Designing a minibinder against a pyridine nucleotide-disulphide oxidoreductase dimerisation domain

The site posed a problem of mixed chemistry: a helical surface of small, largely nonpolar side chains, bordered by glutamates and a histidine. A binder had to cover the nonpolar part without burying an unpaired charge, and also accommodate the polar rim. The target was a Pseudomonadota protein containing a pyridine nucleotide-disulphide oxidoreductase dimerisation domain, and the binder was 68 residues long. All structures and effects on binding described here came from computation, not experiment.

Target sequence: MFTNPPLARVGLSESEARRQGIAVRVAKLPMRNVLRTQATDKTGGFMKVVVAANTDRILGFTMIGSEAGEVMAVIQTAMLAELPHAKLRDAVIAHLTVAEGLGPLLAGVTAQTDLDAVASY

Starting binder sequence: HNVDDFMDLFMDILEYVIENYPDDKEKIKQVIYSILQAVDAFGEKYGFDPEAVEKFKKELEEYLKKLQ

Here is the predicted structure of the unmutated complex.
Amino acid sequence: MFTNPPLARVGLSESEARRQGIAVRVAKLPMRNVLRTQATDKTGGFMKVVVAANTDRILGFTMIGSEAGEVMAVIQTAMLAELPHAKLRDAVIAHLTVAEGLGPLLAGVTAQTDLDAVASY
Amino acid sequence: HNVDDFMDLFMDILEYVIENYPDDKEKIKQVIYSILQAVDAFGEKYGFDPEAVEKFKKELEEYLKKLQ
Repeated sequence: MFTNPPLARVGLSESEARRQGIAVRVAKLPMRNVLRTQATDKTGGFMKVVVAANTDRILGFTMIGSEAGEVMAVIQTAMLAELPHAKLRDAVIAHLTVAEGLGPLLAGVTAQTDLDAVASY
Repeated sequence: HNVDDFMDLFMDILEYVIENYPDDKEKIKQVIYSILQAVDAFGEKYGFDPEAVEKFKKELEEYLKKLQ
């Protein structure tokens, strides 16, 4: 029987944000890249973040994997505080080795362009 | 997993919301409630020292009272 690991989500998906007309930047990080230094086994999964392109606020976060709880709590608290993604990235790098995947994930947001905004005449 | 590292991360988030939304008491309260819930979950999962967890929670609860 094929089963996926639990899906955890807070906030908006990428498609929900775009349907609301919000310009977004998105980053995704495979879980194997999060766990390679400390893990002894591998499971499928990823972390995905949706950021408002104009405000740098985290709009949504999705994770598939068994270790979602602490990551989700950090993301939820940051979203309630309206913390810009870059400040969370820097704080995670400075303070936490346990959520090590959040640093590289959030760094990927800075590298993206909102391609949906390019379609104007 | 070092309990001080988790507490420092959450204090950075709390400092941000206080600095940037100082008049929005409800937002600050919601952030504090989220931190309190997270500290309980992390303490249970990682076996943090109960006295350190309780001391941190008392400091946050005292700040909540000042927001009234």

In the starting model, the binder's first helix ran past target residues V74, T77, A91 and H95, while its second lay against A73, T77, L80 and A81. The target's E70 and E82 flanked this patch. Each candidate was compared with the parent sequence, meaning the best design up to that point. Mutations always refer to the binder.

Y21R, applied to the starting binder, yielded a candidate with equivalent predicted binding. The loop tyrosine had packed against the target's E82 and hydrogen-bonded to it, whereas arginine formed a salt bridge there. One reasonable partner for the carboxylate apparently replaced another, and the mutation was not kept.

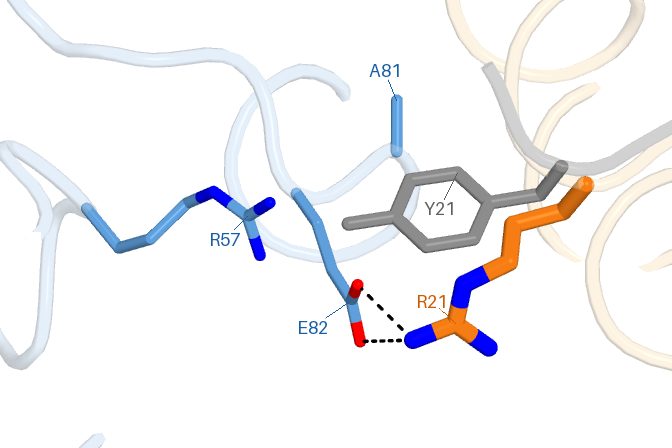
Y21R near target residues R57, A81 and E82, with the old side chain in gray, the new one in orange and the target in blue. Each close-up shows one of several predicted models, with close polar atoms joined by dashes; the text goes by what most predictions agree on, which may be fewer bonds.

Grafting D5L onto the parent sequence left its modelled grip about the same. The aspartate, early in the first helix, had rested on the target's H95, and leucine reached L96 as well. The extra nonpolar contact seemed to count for little at this edge, so the parent stood.

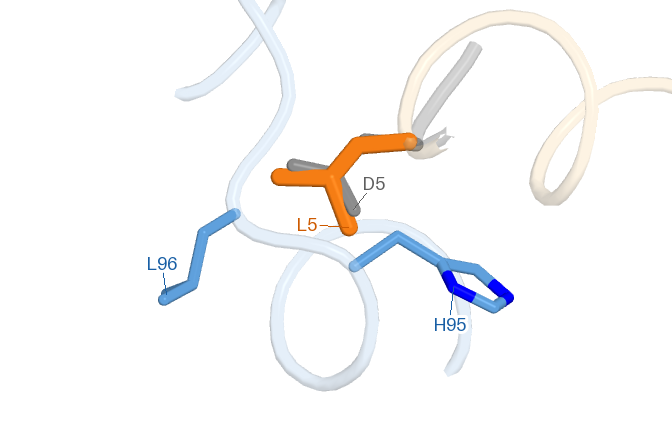
D5L beside target residues H95 and L96.

With D5S, Q30E and K45R together, the computed association was about as strong as the parent's. S5 lay against the target's A94 instead of H95, and position 30 still only grazed L80. R45 packed on the target's E67 and E70 and made a salt bridge with E70. However, the binder's D8 and D12 lost their contacts with H95, so gains and losses may have cancelled. None of these mutations was retained.

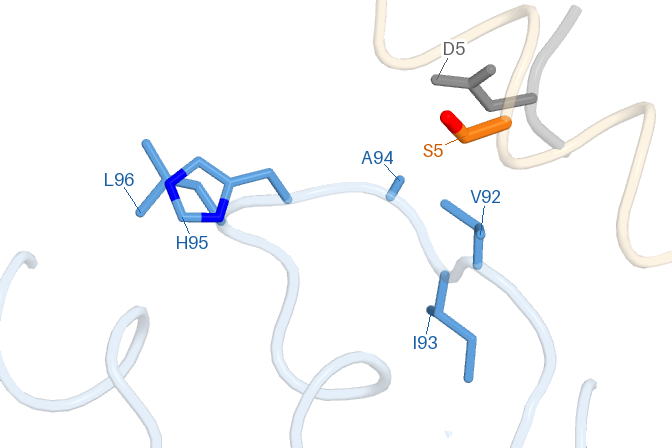
D5S alongside target residues V92, I93, A94, H95 and L96.

The candidate carrying D12Y and Y16I was predicted to bind more weakly than the parent and was dropped. D12 had hydrogen-bonded to the target's H95, and Y16 had covered L83, P84 and K87. The variant could not be placed reliably, leaving its contacts unknown. Losing either the carboxylate or the broad aromatic ring could have been responsible.

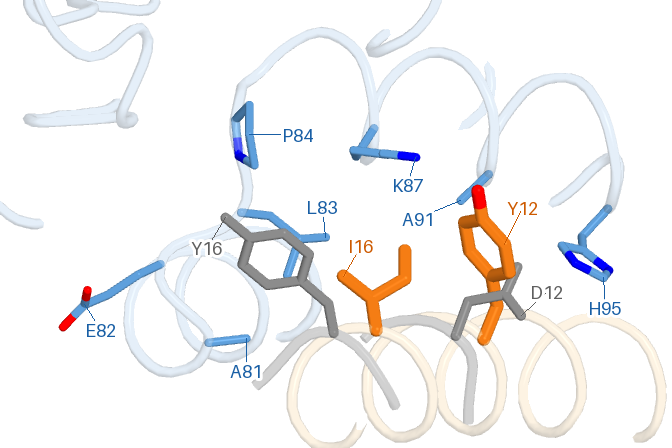
D12Y and Y16I with target residues including L83, P84, K87, A91 and H95.

Once D12E was introduced, the predicted interaction strengthened. Glutamate preserved the hydrogen bond to the target's H95 and also packed against A91. Its extra methylene probably let it cover some nonpolar surface while still presenting a carboxylate to the histidine. This candidate became the parent sequence.

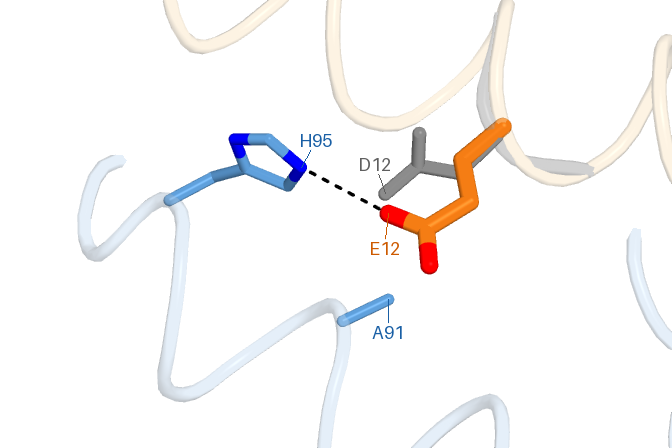
D12E next to target residues A91 and H95.

L9Q, Y16F and V31L, applied together, yielded a much looser binder in the prediction, with no dependable bound arrangement. In the parent, L9 nestled among the target's V74, A91, V92, H95 and V98, Y16 lay over L83, P84 and K87, and V31 met L80 and A81. A polar amide in leucine's largely nonpolar seat was a plausible cause, though the larger side chain at 31 might also have interfered. The set was discarded.

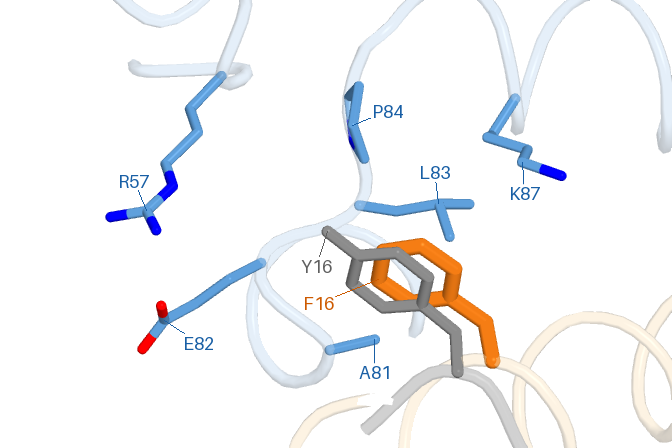
Y16F near target residues including L83, P84 and K87.

Grafting Y46A onto the parent left its expected grip essentially unchanged. This loop tyrosine had packed on the target's E70 and donated a hydrogen bond to it, while alanine made no lasting contact. The interaction was apparently dispensable, perhaps because water could satisfy the glutamate equally well. The parent was kept.

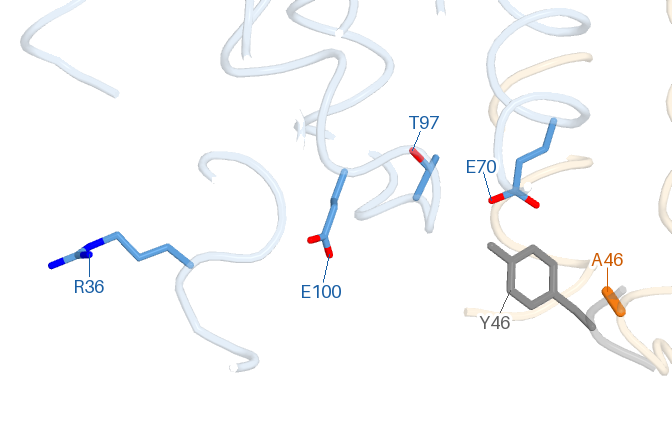
Y46A with target residues R36, E70, T97 and E100.

In the Y46E variant, modelled binding was likewise about as strong as in the parent. The mutation traded the hydrogen bond for a negative charge close to the target's E67 and E70, and the binder's I13 picked up a contact with A78. That even like charges were tolerated suggested that position 46 had room to move and access to solvent. The mutation was not adopted.

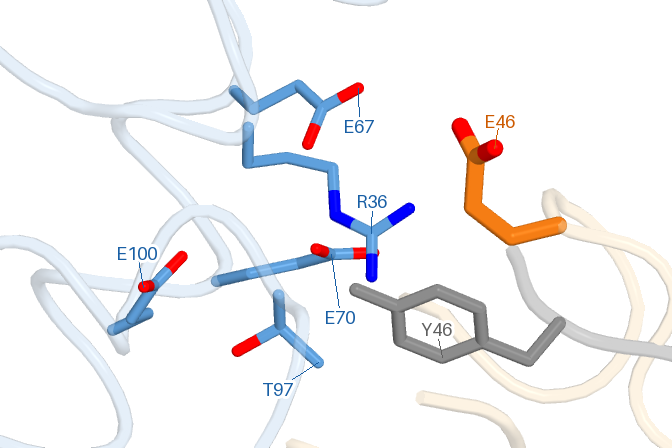
Y46E with target residues including E67 and E70.

The D8E, I13N and I35R candidate was computed to be a far weaker binder than the parent, and it was set aside. D8 had touched the target's H95, while I13 and I35 had packed on T77, one from each binder helix. No trustworthy pose emerged for the variant. Putting an amide and a charge in place of these isoleucines probably disrupted the nonpolar centre, although no mutation was tested alone.

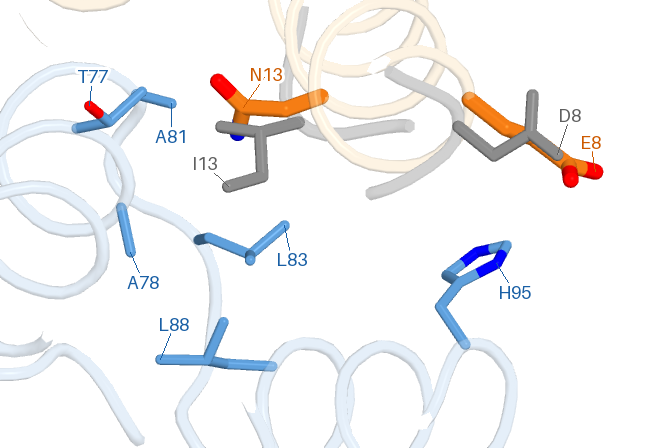
D8E and I13N, laid onto the earlier design's pose, with target residues including T77, A78 and H95.

Once K27Y and S34W were introduced, the predicted interaction weakened sharply and the binder's position became uncertain. K27 had formed a salt bridge with the target's E82, and the small S34 had sat against T77 and hydrogen-bonded to it. Tryptophan may have been too bulky for that close approach, and tyrosine could not supply lysine's charge. Neither was carried forward.

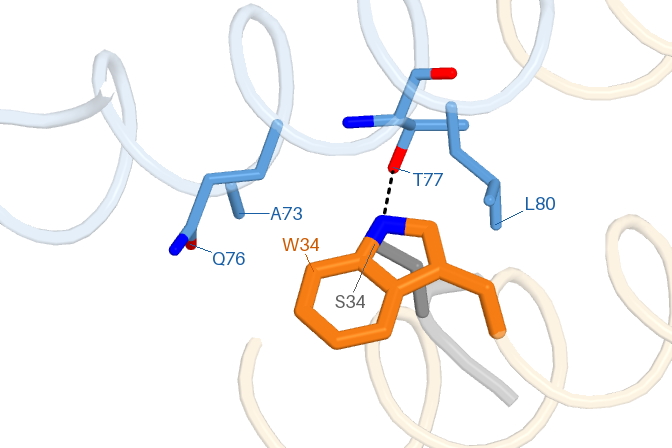
S34W against target residues A73, Q76, T77 and L80.

D5L, I13H and S34A, applied to the parent, yielded a far looser modelled binder that lacked a credible pose. D5L had been neutral on the starting design, which cast suspicion on the other mutations. Both altered contacts with the target's T77: histidine put a polar ring where I13 had packed, and alanine removed the hydroxyl through which S34 had hydrogen-bonded. Their effects could not be separated, and the candidate was rejected.

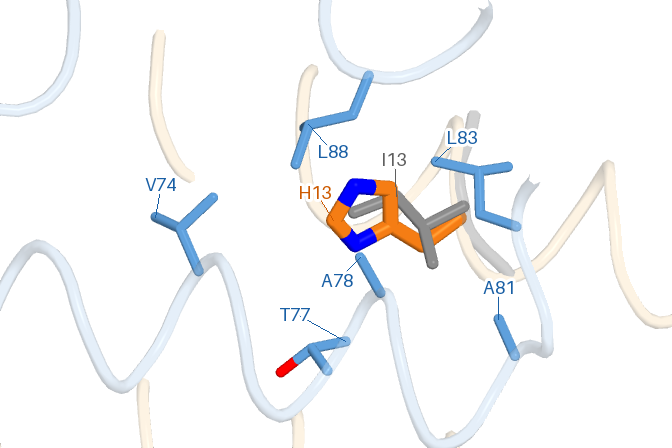
I13H among target residues including V74, T77, A78 and A81.

Grafting A38V onto the parent made no clear difference to its predicted grip. Alanine in the second helix had only brushed the target's A73. Valine packed against it, as the binder's F42 now did, but S34 lost its packing on T77. Contact seemed to have shifted along the helix without a net gain, and the parent remained.

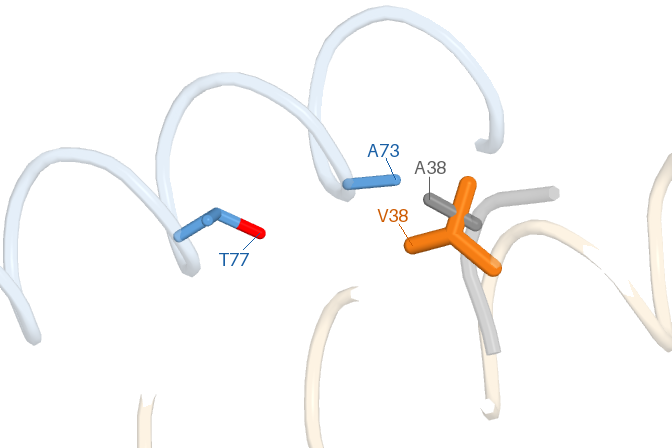
A38V facing target residues A73 and T77.

With K27H, F42R and Y46S, the computed association was far weaker than the parent's. H27 gave up the salt bridge to the target's E82, though it packed there and hydrogen-bonded to the L80 backbone. R42 gained a salt bridge with E70 but lost the phenylalanine's contact with V98, and S46 made no steady contact. Given the tolerance already seen at 46, the changes at 27 and 42 were likelier causes. The new polar contacts did not rescue the candidate, which was dropped.

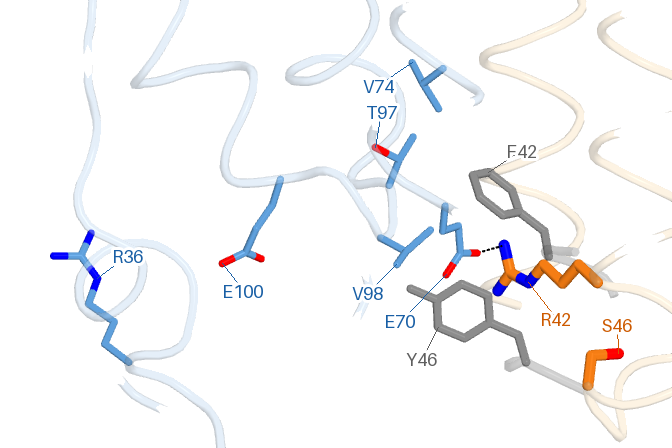
F42R and Y46S with target residues including E70, V74 and V98.

The F6Y and D8N candidate was predicted to bind more strongly than the parent. F6, though in contact in the starting model, had no steady hold on the target in this parent. Y6 packed against the target's E70, V74 and L96, and N8 kept the aspartate's contact with H95. The binder's I13 and F42 also gained contacts with A78 and A73, respectively. A ring tipped with a hydroxyl plausibly suited this boundary between nonpolar and acidic surface, but removing the charge at 8 may have helped too. Both mutations entered the parent sequence.

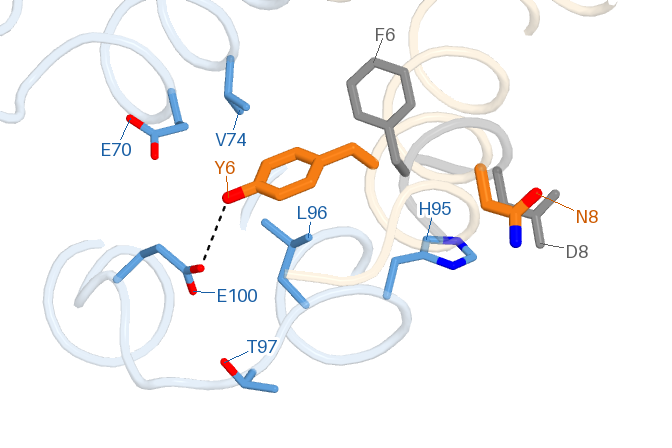
F6Y and D8N with target residues including E70, V74, H95, L96 and E100.

Once N8D, F10Y and V17E were introduced, the modelled interaction weakened greatly. The contacts did not explain this, since D8 still met the target's H95, Y10 still met V74 and T77, and E17 still met A81. A hydroxyl at 10 or a carboxylate at 17 may have been costly to strip of water against such a nonpolar surface, and reverting position 8 could have added to the loss. The parent was retained.

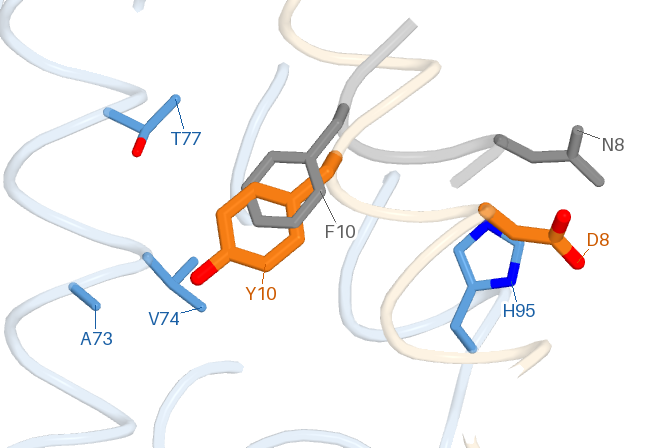
N8D and F10Y with target residues A73, V74, T77 and H95.

D5G, A41F and Y46K, applied together, yielded a tighter predicted binder. A41 had made no consistent contact, whereas F41 packed on the target's G69 and E70. Glycine's lack of a side chain can let a ring lie close to a helix, which made this new contact an appealing explanation. G5 only skimmed the target's H95 and L96, and K46 gave up the tyrosine's contacts with E70. Both nevertheless made the binder less negative, which could also have helped against an acidic rim. All three were carried forward, without separate credit for any.

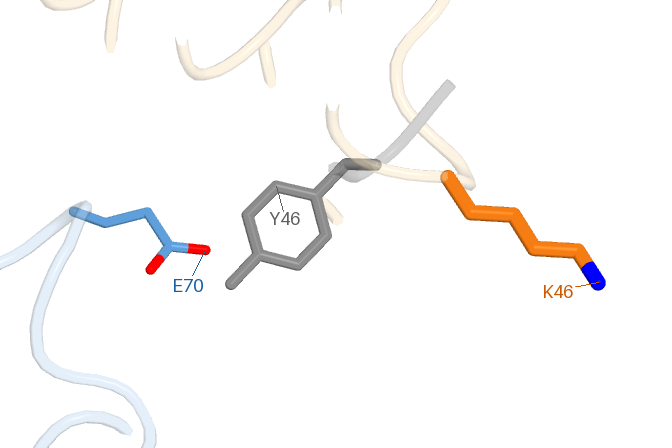
Y46K near the target's E70.

Grafting Y6W onto this parent left its computed grip about the same. Here Y6 packed on the target's E70, V74 and L96 and also hydrogen-bonded to E100. Tryptophan preserved the packing and touched E100 without the hydrogen bond. Its larger ring may have compensated for that loss, and tyrosine stayed.

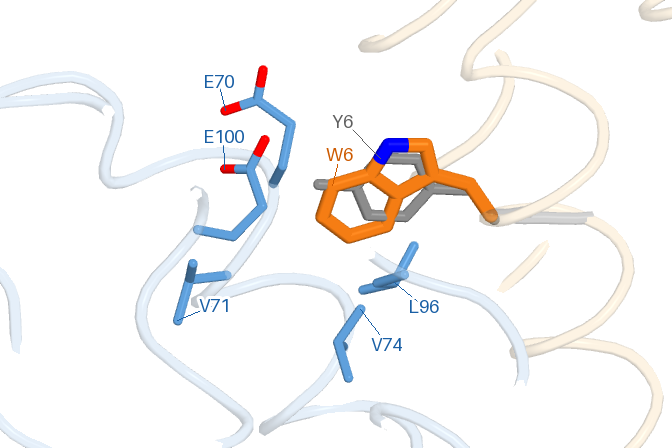
Y6W among target residues E70, V71, V74, L96 and E100.

In the Y16F and K27Q variant, predicted binding was about as strong as in the parent. F16 covered the target's L83, P84 and K87 just as tyrosine had. Q27 replaced the salt bridge with hydrogen bonds to the target's E82 and the L80 backbone. Neither the hydroxyl at 16 nor the charge at 27 appeared essential, which pointed to L9Q or V31L as the source of the earlier loss involving Y16F. The parent was unchanged.

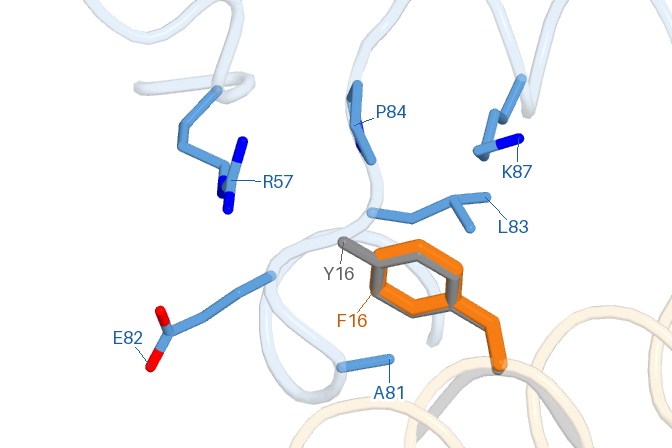
Y16F with target residues including R57, L83, P84 and K87.

The F42I candidate was much the same as the parent in expected binding and was not adopted. Isoleucine packed on the target's E70 as phenylalanine had. Elsewhere, the binder's K46 gained a salt bridge with E70 and F10 lost contact with A73. With F41 alongside, a nonpolar side chain without a ring seemed sufficient at 42.

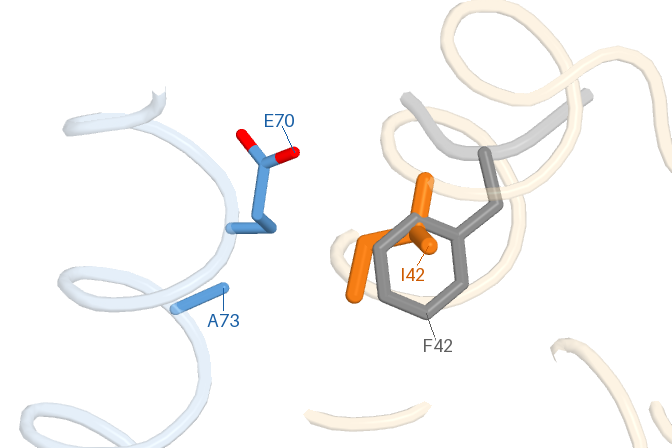
F42I beside target residues E70 and A73.

The best design overall carried D5G, F6Y, D8N, D12E, A41F and Y46K. It was predicted to bind far better than the starting design, and its interface was modelled with confidence.

Final binder sequence: HNVDGYMNLFMEILEYVIENYPDDKEKIKQVIYSILQAVDFFGEKKGFDPEAVEKFKKELEEYLKKLQ

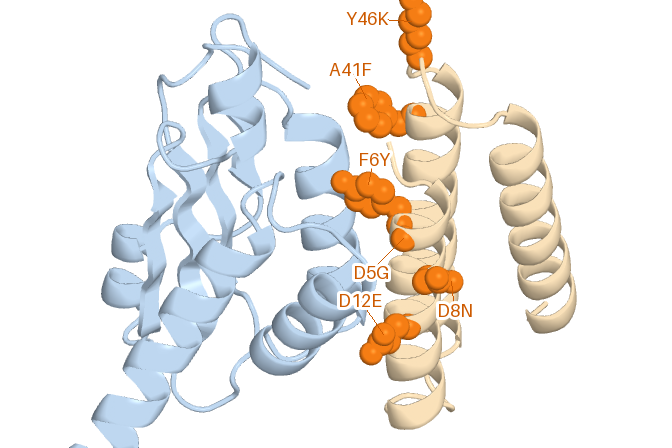
The final complex, with the target in pale blue, the binder in pale orange and the side chains that differ from the start as orange spheres.

The predictions favored a binder with a nonpolar centre: L9, F10, I13, V17, V31 and I35 covering the target's V74, T77, A78, L80, A81, A91 and V92, with a small hydrogen-bonding S34 against T77. Candidates that put polar or charged side chains into this centre, or altered S34, fared far worse, although each carried several mutations.

Around that centre, the models favored glutamate at binder position 12 to reach the target's A91 and H95, the only gain traced to a single mutation. They supported tyrosine or tryptophan at 6 near V74 and L96, an aromatic ring at 16 over L83 and P84, and hydrogen-bond donors at 21 and 27 for E82. Phenylalanine at 41 over G69 and neutral asparagine at 8 each belonged to an improved combination, and position 42 accepted either nonpolar residue examined. Binder positions 5 and 46 were permissive. New salt bridges at the rim brought no evident gain, so the predictions argued against giving up nonpolar packing to obtain them.